The target is a GSKIP domain-containing protein from Neoptera.

Target sequence: MESNGETIIQWKKEAQSVLNDIKLHVQDVELSNLQPPSSGVYFNITTLENKKFCIYLGRPGFKVVGNNYDDITIVNNNQVYETPYALLNNISDQYAQSFENLITNKLLELKEKN

Starting minibinder: SERLLIEFKALLGIDPPFFIPGAFDAPGGMTPEEFLERLKRALELAKKIKIDPTVQKRIIEKLQEMIEEASQ

Folding the sequences together gives this model.
Amino acid sequence: MESNGETIIQWKKEAQSVLNDIKLHVQDVELSNLQPPSSGVYFNITTLENKKFCIYLGRPGFKVVGNNYDDITIVNNNQVYETPYALLNNISDQYAQSFENLITNKLLELKEKN
Amino acid sequence: SERLLIEFKALLGIDPPFFIPGAFDAPGGMTPEEFLERLKRALELAKKIKIDPTVQKRIIEKLQEMIEEASQ
Repeated sequence: MESNGETIIQWKKEAQSVLNDIKLHVQDVELSNLQPPSSGVYFNITTLENKKFCIYLGRPGFKVVGNNYDDITIVNNNQVYETPYALLNNISDQYAQSFENLITNKLLELKEKN
Repeated sequence: SERLLIEFKALLGIDPPFFIPGAFDAPGGMTPEEFLERLKRALELAKKIKIDPTVQKRIIEKLQEMIEEASQ
């Protein structure tokens, strides 16, 4: 019976892409040490507000499963986000401003060089 | 829509996962005409990305302001 090896590799690759994409907008983000589920992956976030979460990423999308690293005790959360940006908008009040600051600071740099 | 956001950031030179010809951080500098064209490309992408609407509006307004100044 062939294992979930390729499926696990695919979810780790997807999670790594997410981590890279959002790392500038959080204090910390890393893959969880928890055993991966049959389909999906867990990762841990510390928001700019210093709030900690464990996030499930799978076929339904992104879901908060704990209020600390490696915490999977939230069982009745029906809120699933289709994108990591929608997740961050909900769990981090400072995310939208962080994104705006990144863009506007870059535009200011470009203006000053030209 | 995730693709558009990645492309927008990469065009501006923000942690691009791949090289984009004509991006703002390309070596060799650019002419005023090239700078204006790239601002217009950035504006078109900014209109299409799915982000917080208030933030999106302010980014669009900043790009429009820069295009106006660069056209002088």

All structures here were modeled rather than measured, so every effect on binding is a prediction.

The first candidate made the changes G13N and I14A to the starting binder, and predicted affinity fell sharply. In the binder's loop, Gly13 had grazed target Lys106, while Ile14 lay against target Leu102 and Lys106. The candidate could not be placed reliably, perhaps because alanine covered too little surface or because the loop needed glycine's flexibility.

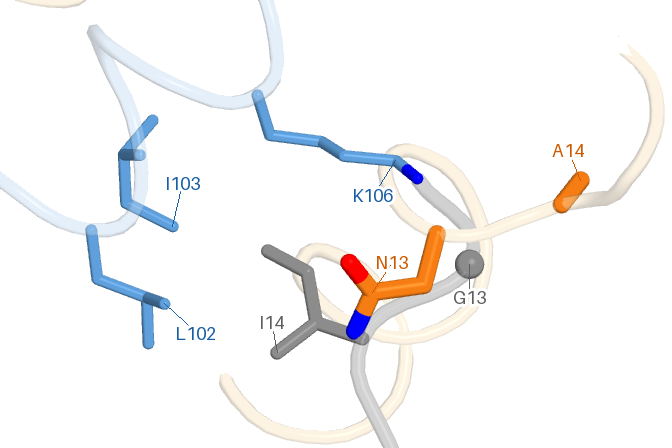
I14A and G13N overlaid on the earlier pose near target Leu102, Ile103 and Lys106, with old side chains gray, new ones orange and target residues blue. These views use one predicted model apiece and draw its polar contacts as dashes; the description keeps to bonds found in a majority of the models.

G13W, K62F and M66I together were predicted to be strongly deleterious. In the binder's third helix, Lys62 and Met66 had both touched target Leu107, and Met66 also reached target Lys111. Phenylalanine removed a positive charge near Lys111, yet no dependable pose emerged. Bulkier or branched side chains may have fitted poorly, and the loop again lost its glycine.

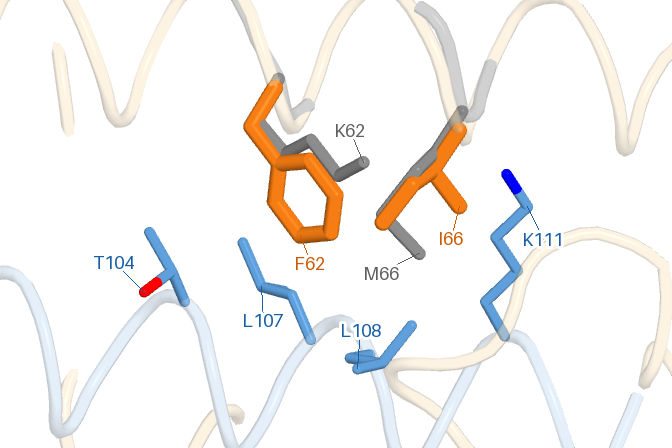
K62F and M66I overlaid on the earlier pose near target Leu107 and Lys111.

With L12E and E69K, predicted affinity dropped steeply. Binder Leu12, in the first helix, had rested on target Ile103 and Leu107, and binder Glu69 had formed a salt bridge with target Lys111. The complex became uncertain, plausibly because a carboxylate now faced hydrophobic residues and a lysine faced another lysine.

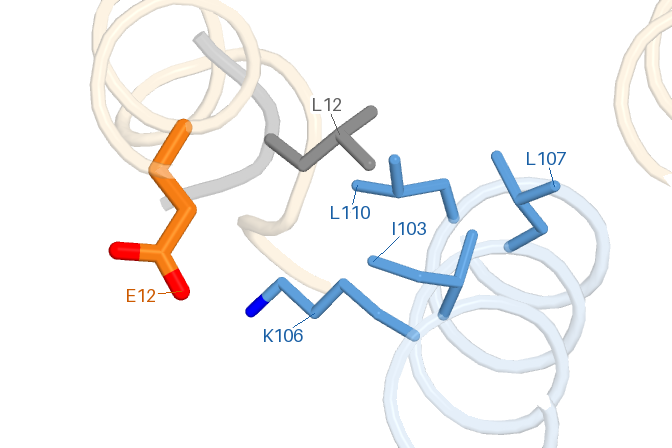
L12E overlaid on the earlier pose near target Ile103 and Leu107.

Predicted affinity also fell far with I51E and D52E, and the binder's placement was unclear. These loop positions had contacted target Phe99 and Ala96, respectively. D52E only lengthened an acidic side chain, so charge beside the Phe99 ring seemed the likelier cause.

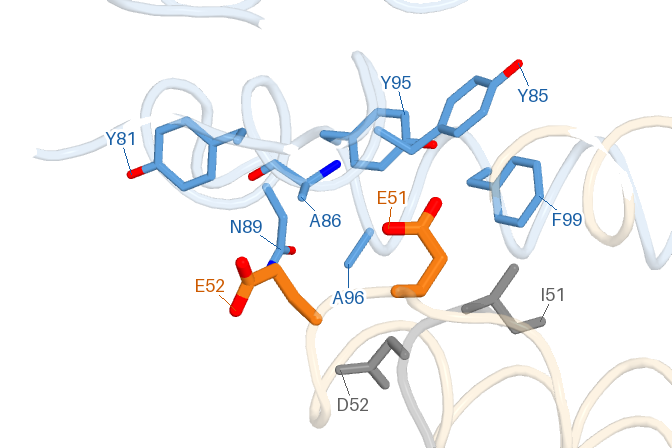
I51E and D52E near target Ala96 and Phe99.

The pair L5I and Q64D was predicted to be beneficial. Binder Ile5 met target Tyr85 and Phe99 just as leucine had, and position 64 made no lasting target contact in either form. Isoleucine's branching may have suited the aromatic pair, but the contacts did not explain the gain. This candidate became the template, the design on which further changes were made.

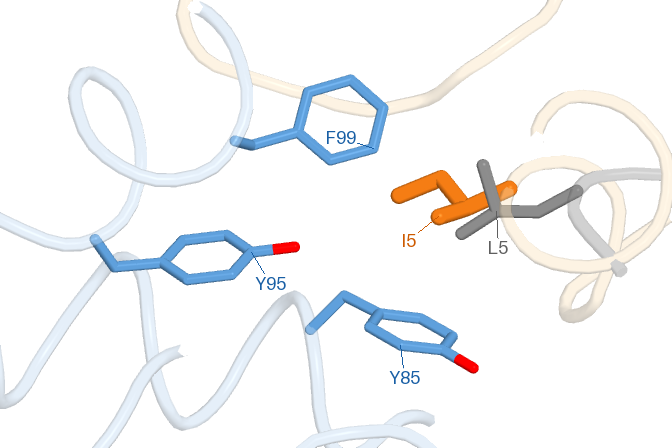
L5I beside target Tyr85 and Phe99.

Combining I14F with L36E lowered predicted affinity greatly and left no trustworthy pose. Binder Ile14 had lain against target Leu102 and Lys106, and phenylalanine kept that position hydrophobic. Leu36, in the binder's second helix, had no stable target contact, so a charge there might have disturbed the binder's own fold.

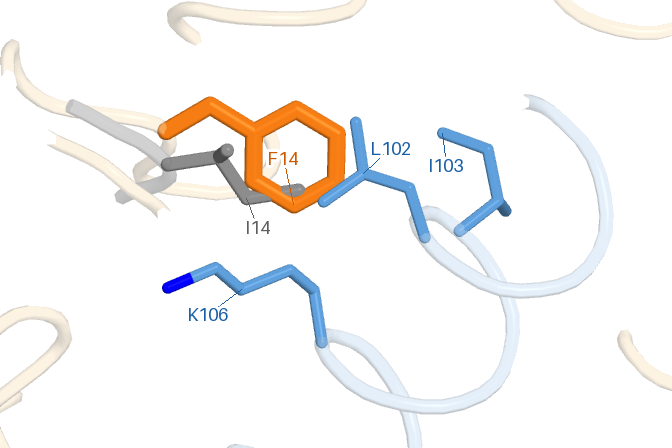
I14F near target Leu102, Ile103 and Lys106.

A candidate carrying I5L, F24W and I59V suffered a large fall in predicted affinity. In the template, binder Ile5 touched target Tyr85 and Phe99, Phe24 touched target Leu110, and Ile59 spanned target Phe99, Glu100 and Ile103. Leucine at position 5 had been compatible with a defined complex at the start, so the loss of one here more likely involved the larger ring or the shorter valine.

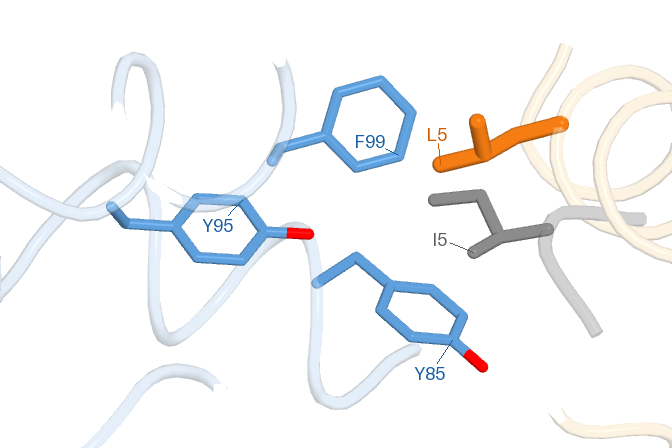
I5L beside target Tyr85 and Phe99.

F8S, F24Y and V55P were predicted to be highly deleterious as a set, and the binding mode was unresolved. Serine removed the binder ring that covered target Phe99 and Ile103, and tyrosine added a hydroxyl near target Leu110. Proline, replacing the valine against target Ala96 and Glu100, may also have strained the third helix.

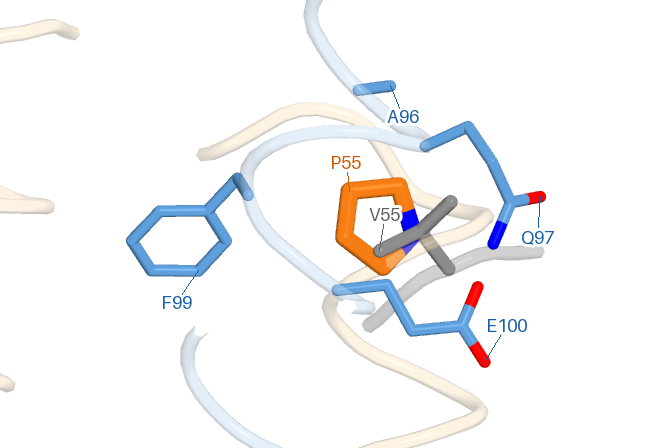
V55P overlaid on the earlier pose near target Ala96 and Glu100.

I59A with E69P sent predicted affinity far down, with no convincing complex. Alanine probably left a gap where binder Ile59 had met target Phe99, Glu100 and Ile103. Proline gave up the salt bridge to target Lys111 and could have distorted the helix end.

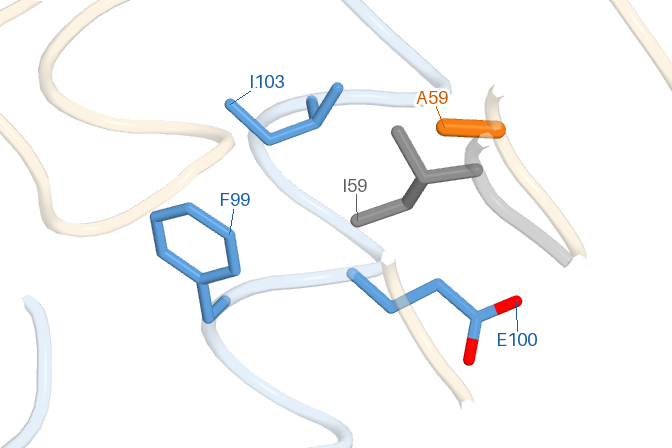
I59A overlaid on the earlier pose near target Phe99, Glu100 and Ile103.

For I59M and K62R, the predicted loss of affinity was again large, and the pose uncertain. Both changes were chemically mild, at binder positions facing target Phe99, Glu100 and Ile103 (Ile59) and Leu107 (Lys62). Isoleucine's particular shape may have mattered, although arginine's effect could not be separated.

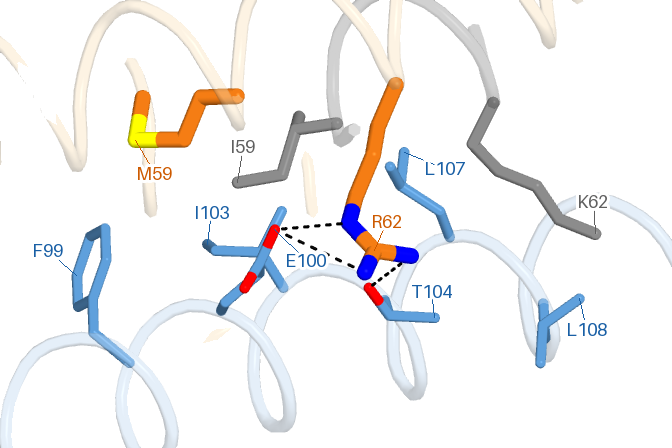
I59M and K62R near target Phe99, Ile103 and Leu107.

Introducing K9I and M30Y was predicted to be severely deleterious. Binder Lys9 had leaned on target Phe99 and, in the starting design, paired with target Asp21, while Met30 only brushed target Asn114. The candidate found no clear placement, possibly because isoleucine lacked the reach and polar tip this site favored.

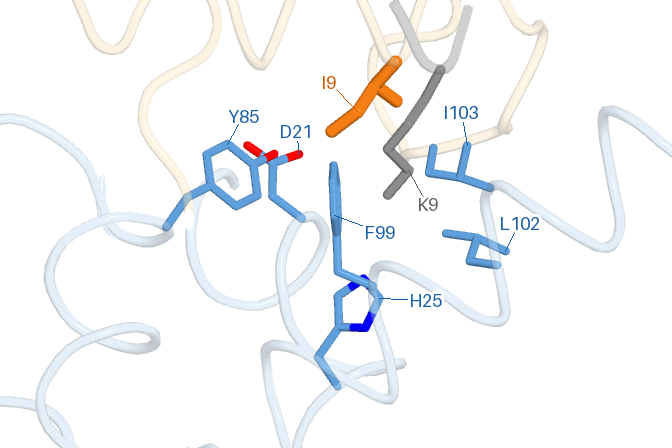
K9I near target Asp21, Tyr85 and Phe99.

Predicted affinity fell markedly with F8L and I49V. Binder Leu8 kept phenylalanine's contact with target Ile103 but lost Phe99, and Val49 in the loop no longer reached Phe99 either. Both smaller side chains withdrew from the same ring, suggesting that covering it was important.

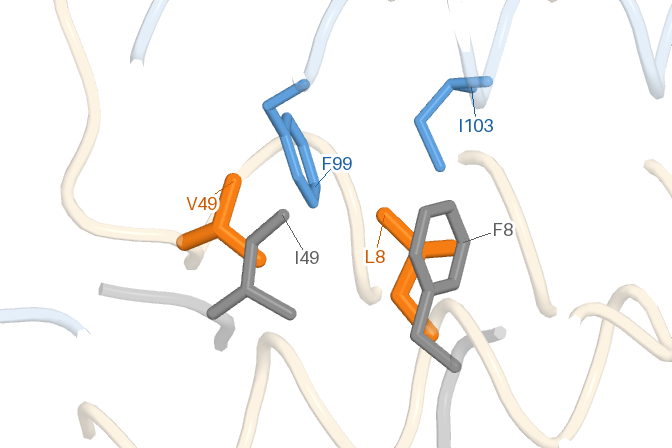
F8L and I49V near target Phe99 and Ile103.

I14V and F35R brought a steep decline in predicted affinity and an ill-defined complex. Valine shortened the binder side chain facing target Leu102 and Lys106. Arginine put a charge where binder Phe35, in the second helix, had met target Leu110 and Asn114. Either could have weakened hydrophobic packing.

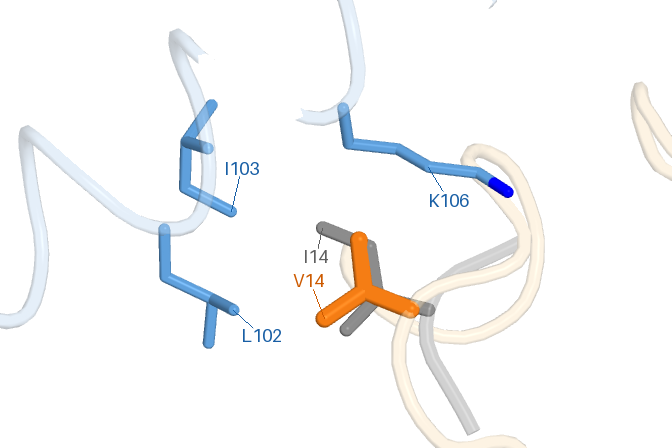
I14V near target Leu102 and Lys106.

The candidate with F35L and E69A was predicted to be roughly neutral. Binder Leu35 retained target Asn114, but it and Phe24 both lost target Leu110, and the salt bridge to target Lys111 disappeared. New contacts may have compensated: binder Glu2 touched target Ala86, Arg58 hydrogen-bonded to target Gln97, and Lys62 paired with target Glu100. The template stayed as it was.

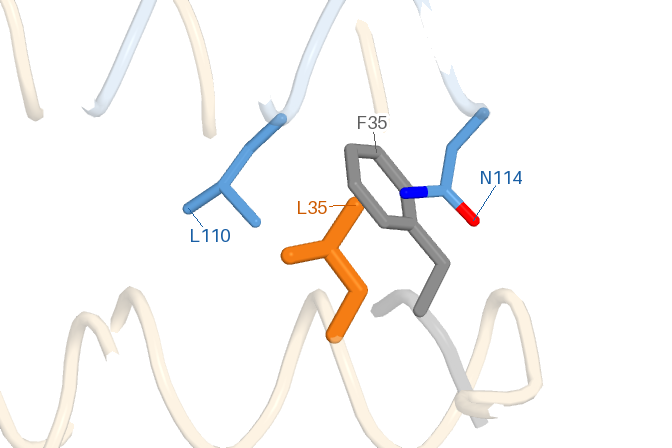
F35L near target Leu110 and Asn114.

After L12K and F35Y, predicted affinity was much lower and the pose unreliable. Lysine brought charge to the binder position resting on target Ile103, and tyrosine added a hydroxyl near target Leu110 and Asn114. Burying either polar group could have been costly.

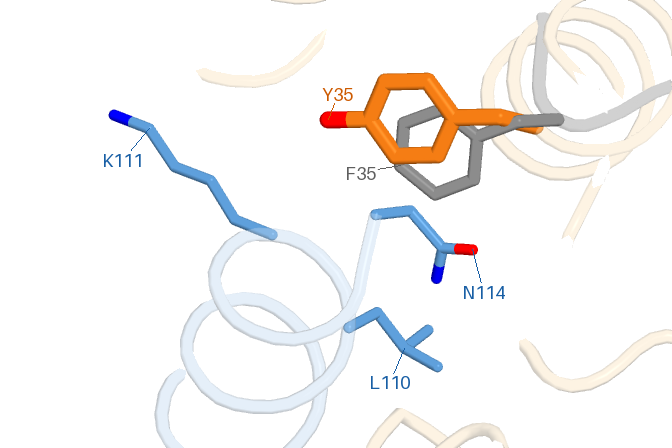
F35Y overlaid on the earlier pose near target Leu110 and Asn114.

Predicted affinity rose with I14F and P53E. Binder Phe14 kept target Leu102 and Lys106 and also reached Ile103, probably filling that surface more fully, while position 53 stayed without a steady target contact. Binder Glu2 gained target Glu82 and Leu12 regained target Leu107, though Phe24 lost target Leu110. The contrast with the earlier I14F candidate pointed to L36E as the problem there, but P53E might have contributed here. Both changes entered the template.

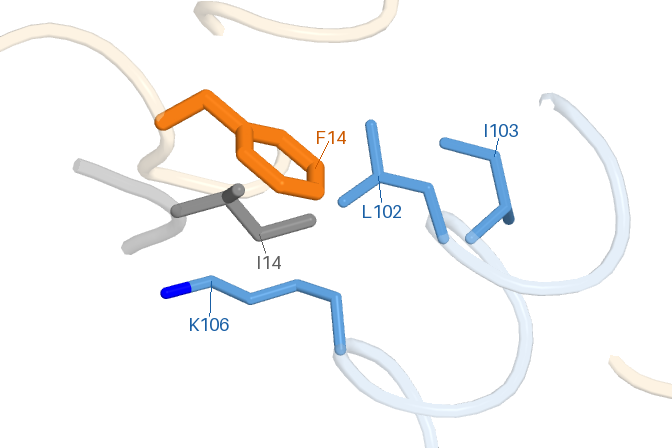
I14F against target Leu102, Ile103 and Lys106.

E2D plus L12F was predicted to be very deleterious, leaving the binder without a credible position. Binder Glu2 had touched target Glu82 and Thr83, and aspartate kept the like charge on a shorter side chain. Phenylalanine may have crowded the space that Leu12 occupied against target Ile103 and Leu107.

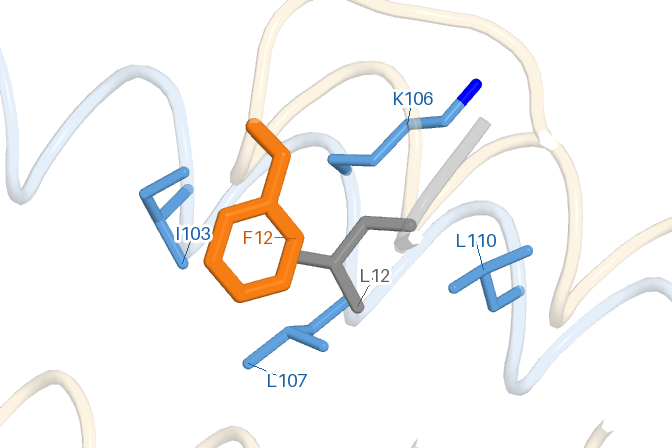
L12F overlaid on the earlier pose near target Ile103 and Leu107.

With L4E, K9R and D52N, predicted affinity increased. Binder Lys9 had touched target Phe99 and formed a salt bridge with target Asp21. Arg9 kept Phe99, lay against target Tyr85, and traded the salt bridge for hydrogen bonds to His25, Tyr85 and the Asp21 backbone. Position 4 had no steady contact before or after, and position 52 still only skimmed target Ala96. Binder Ile6 gained target Thr83 and Asp15 approached the like-charged Asp21, while Leu12 lost Leu107. Arginine's multiple hydrogen-bond donors were a plausible but unisolated cause, and all three changes were kept.

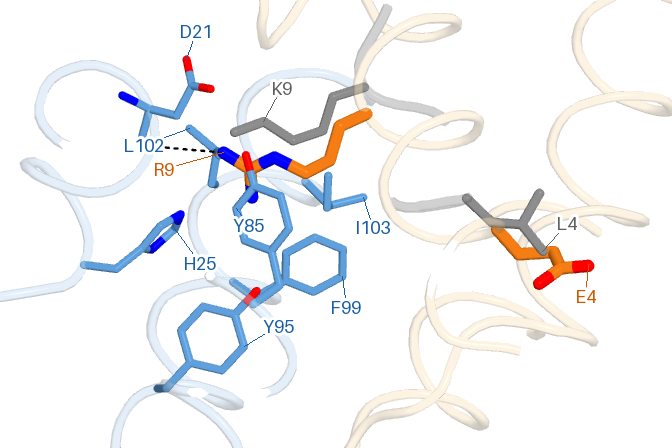
K9R and L4E, shown with target Asp21, His25, Tyr85 and Phe99.

That candidate was the best overall, with a confidently modeled interface and predicted affinity far above the start. It carried L4E, L5I, K9R, I14F, D52N, P53E and Q64D.

Final sequence: SEREIIEFRALLGFDPPFFIPGAFDAPGGMTPEEFLERLKRALELAKKIKINETVQKRIIEKLDEMIEEASQ

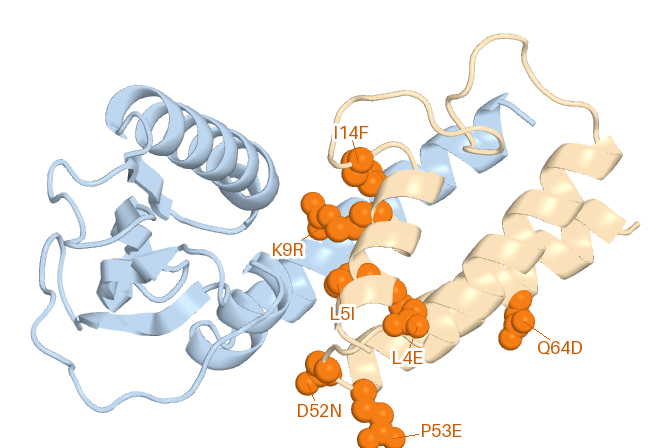
The final complex, with the target pale blue, the binder pale orange and side chains that differ from the start as orange spheres.

The predictions favored close hydrophobic coverage of the target helix bearing Phe99, Ile103 and Leu107. On the binder, that meant isoleucine at 5, 49, 51 and 59, phenylalanine at 8 and 14, leucine at 12 and Val55 beside them, with Leu63 and Met66 over target Leu107. At the rim, they favored a long hydrogen-bond donor at binder position 9, facing target Asp21, His25 and Tyr85, and retained binder Arg58 paired with target Glu100. Binder Phe35 and Glu69 appeared more negotiable, since leucine and alanine were tolerated together.

Because changes were always combined, the cautions are inferences. The predictions disfavored shrinking the side chains around target Phe99, placing charge at binder positions 12, 35, 36 or 51, enlarging Leu12, replacing Gly13 and introducing proline into the third helix.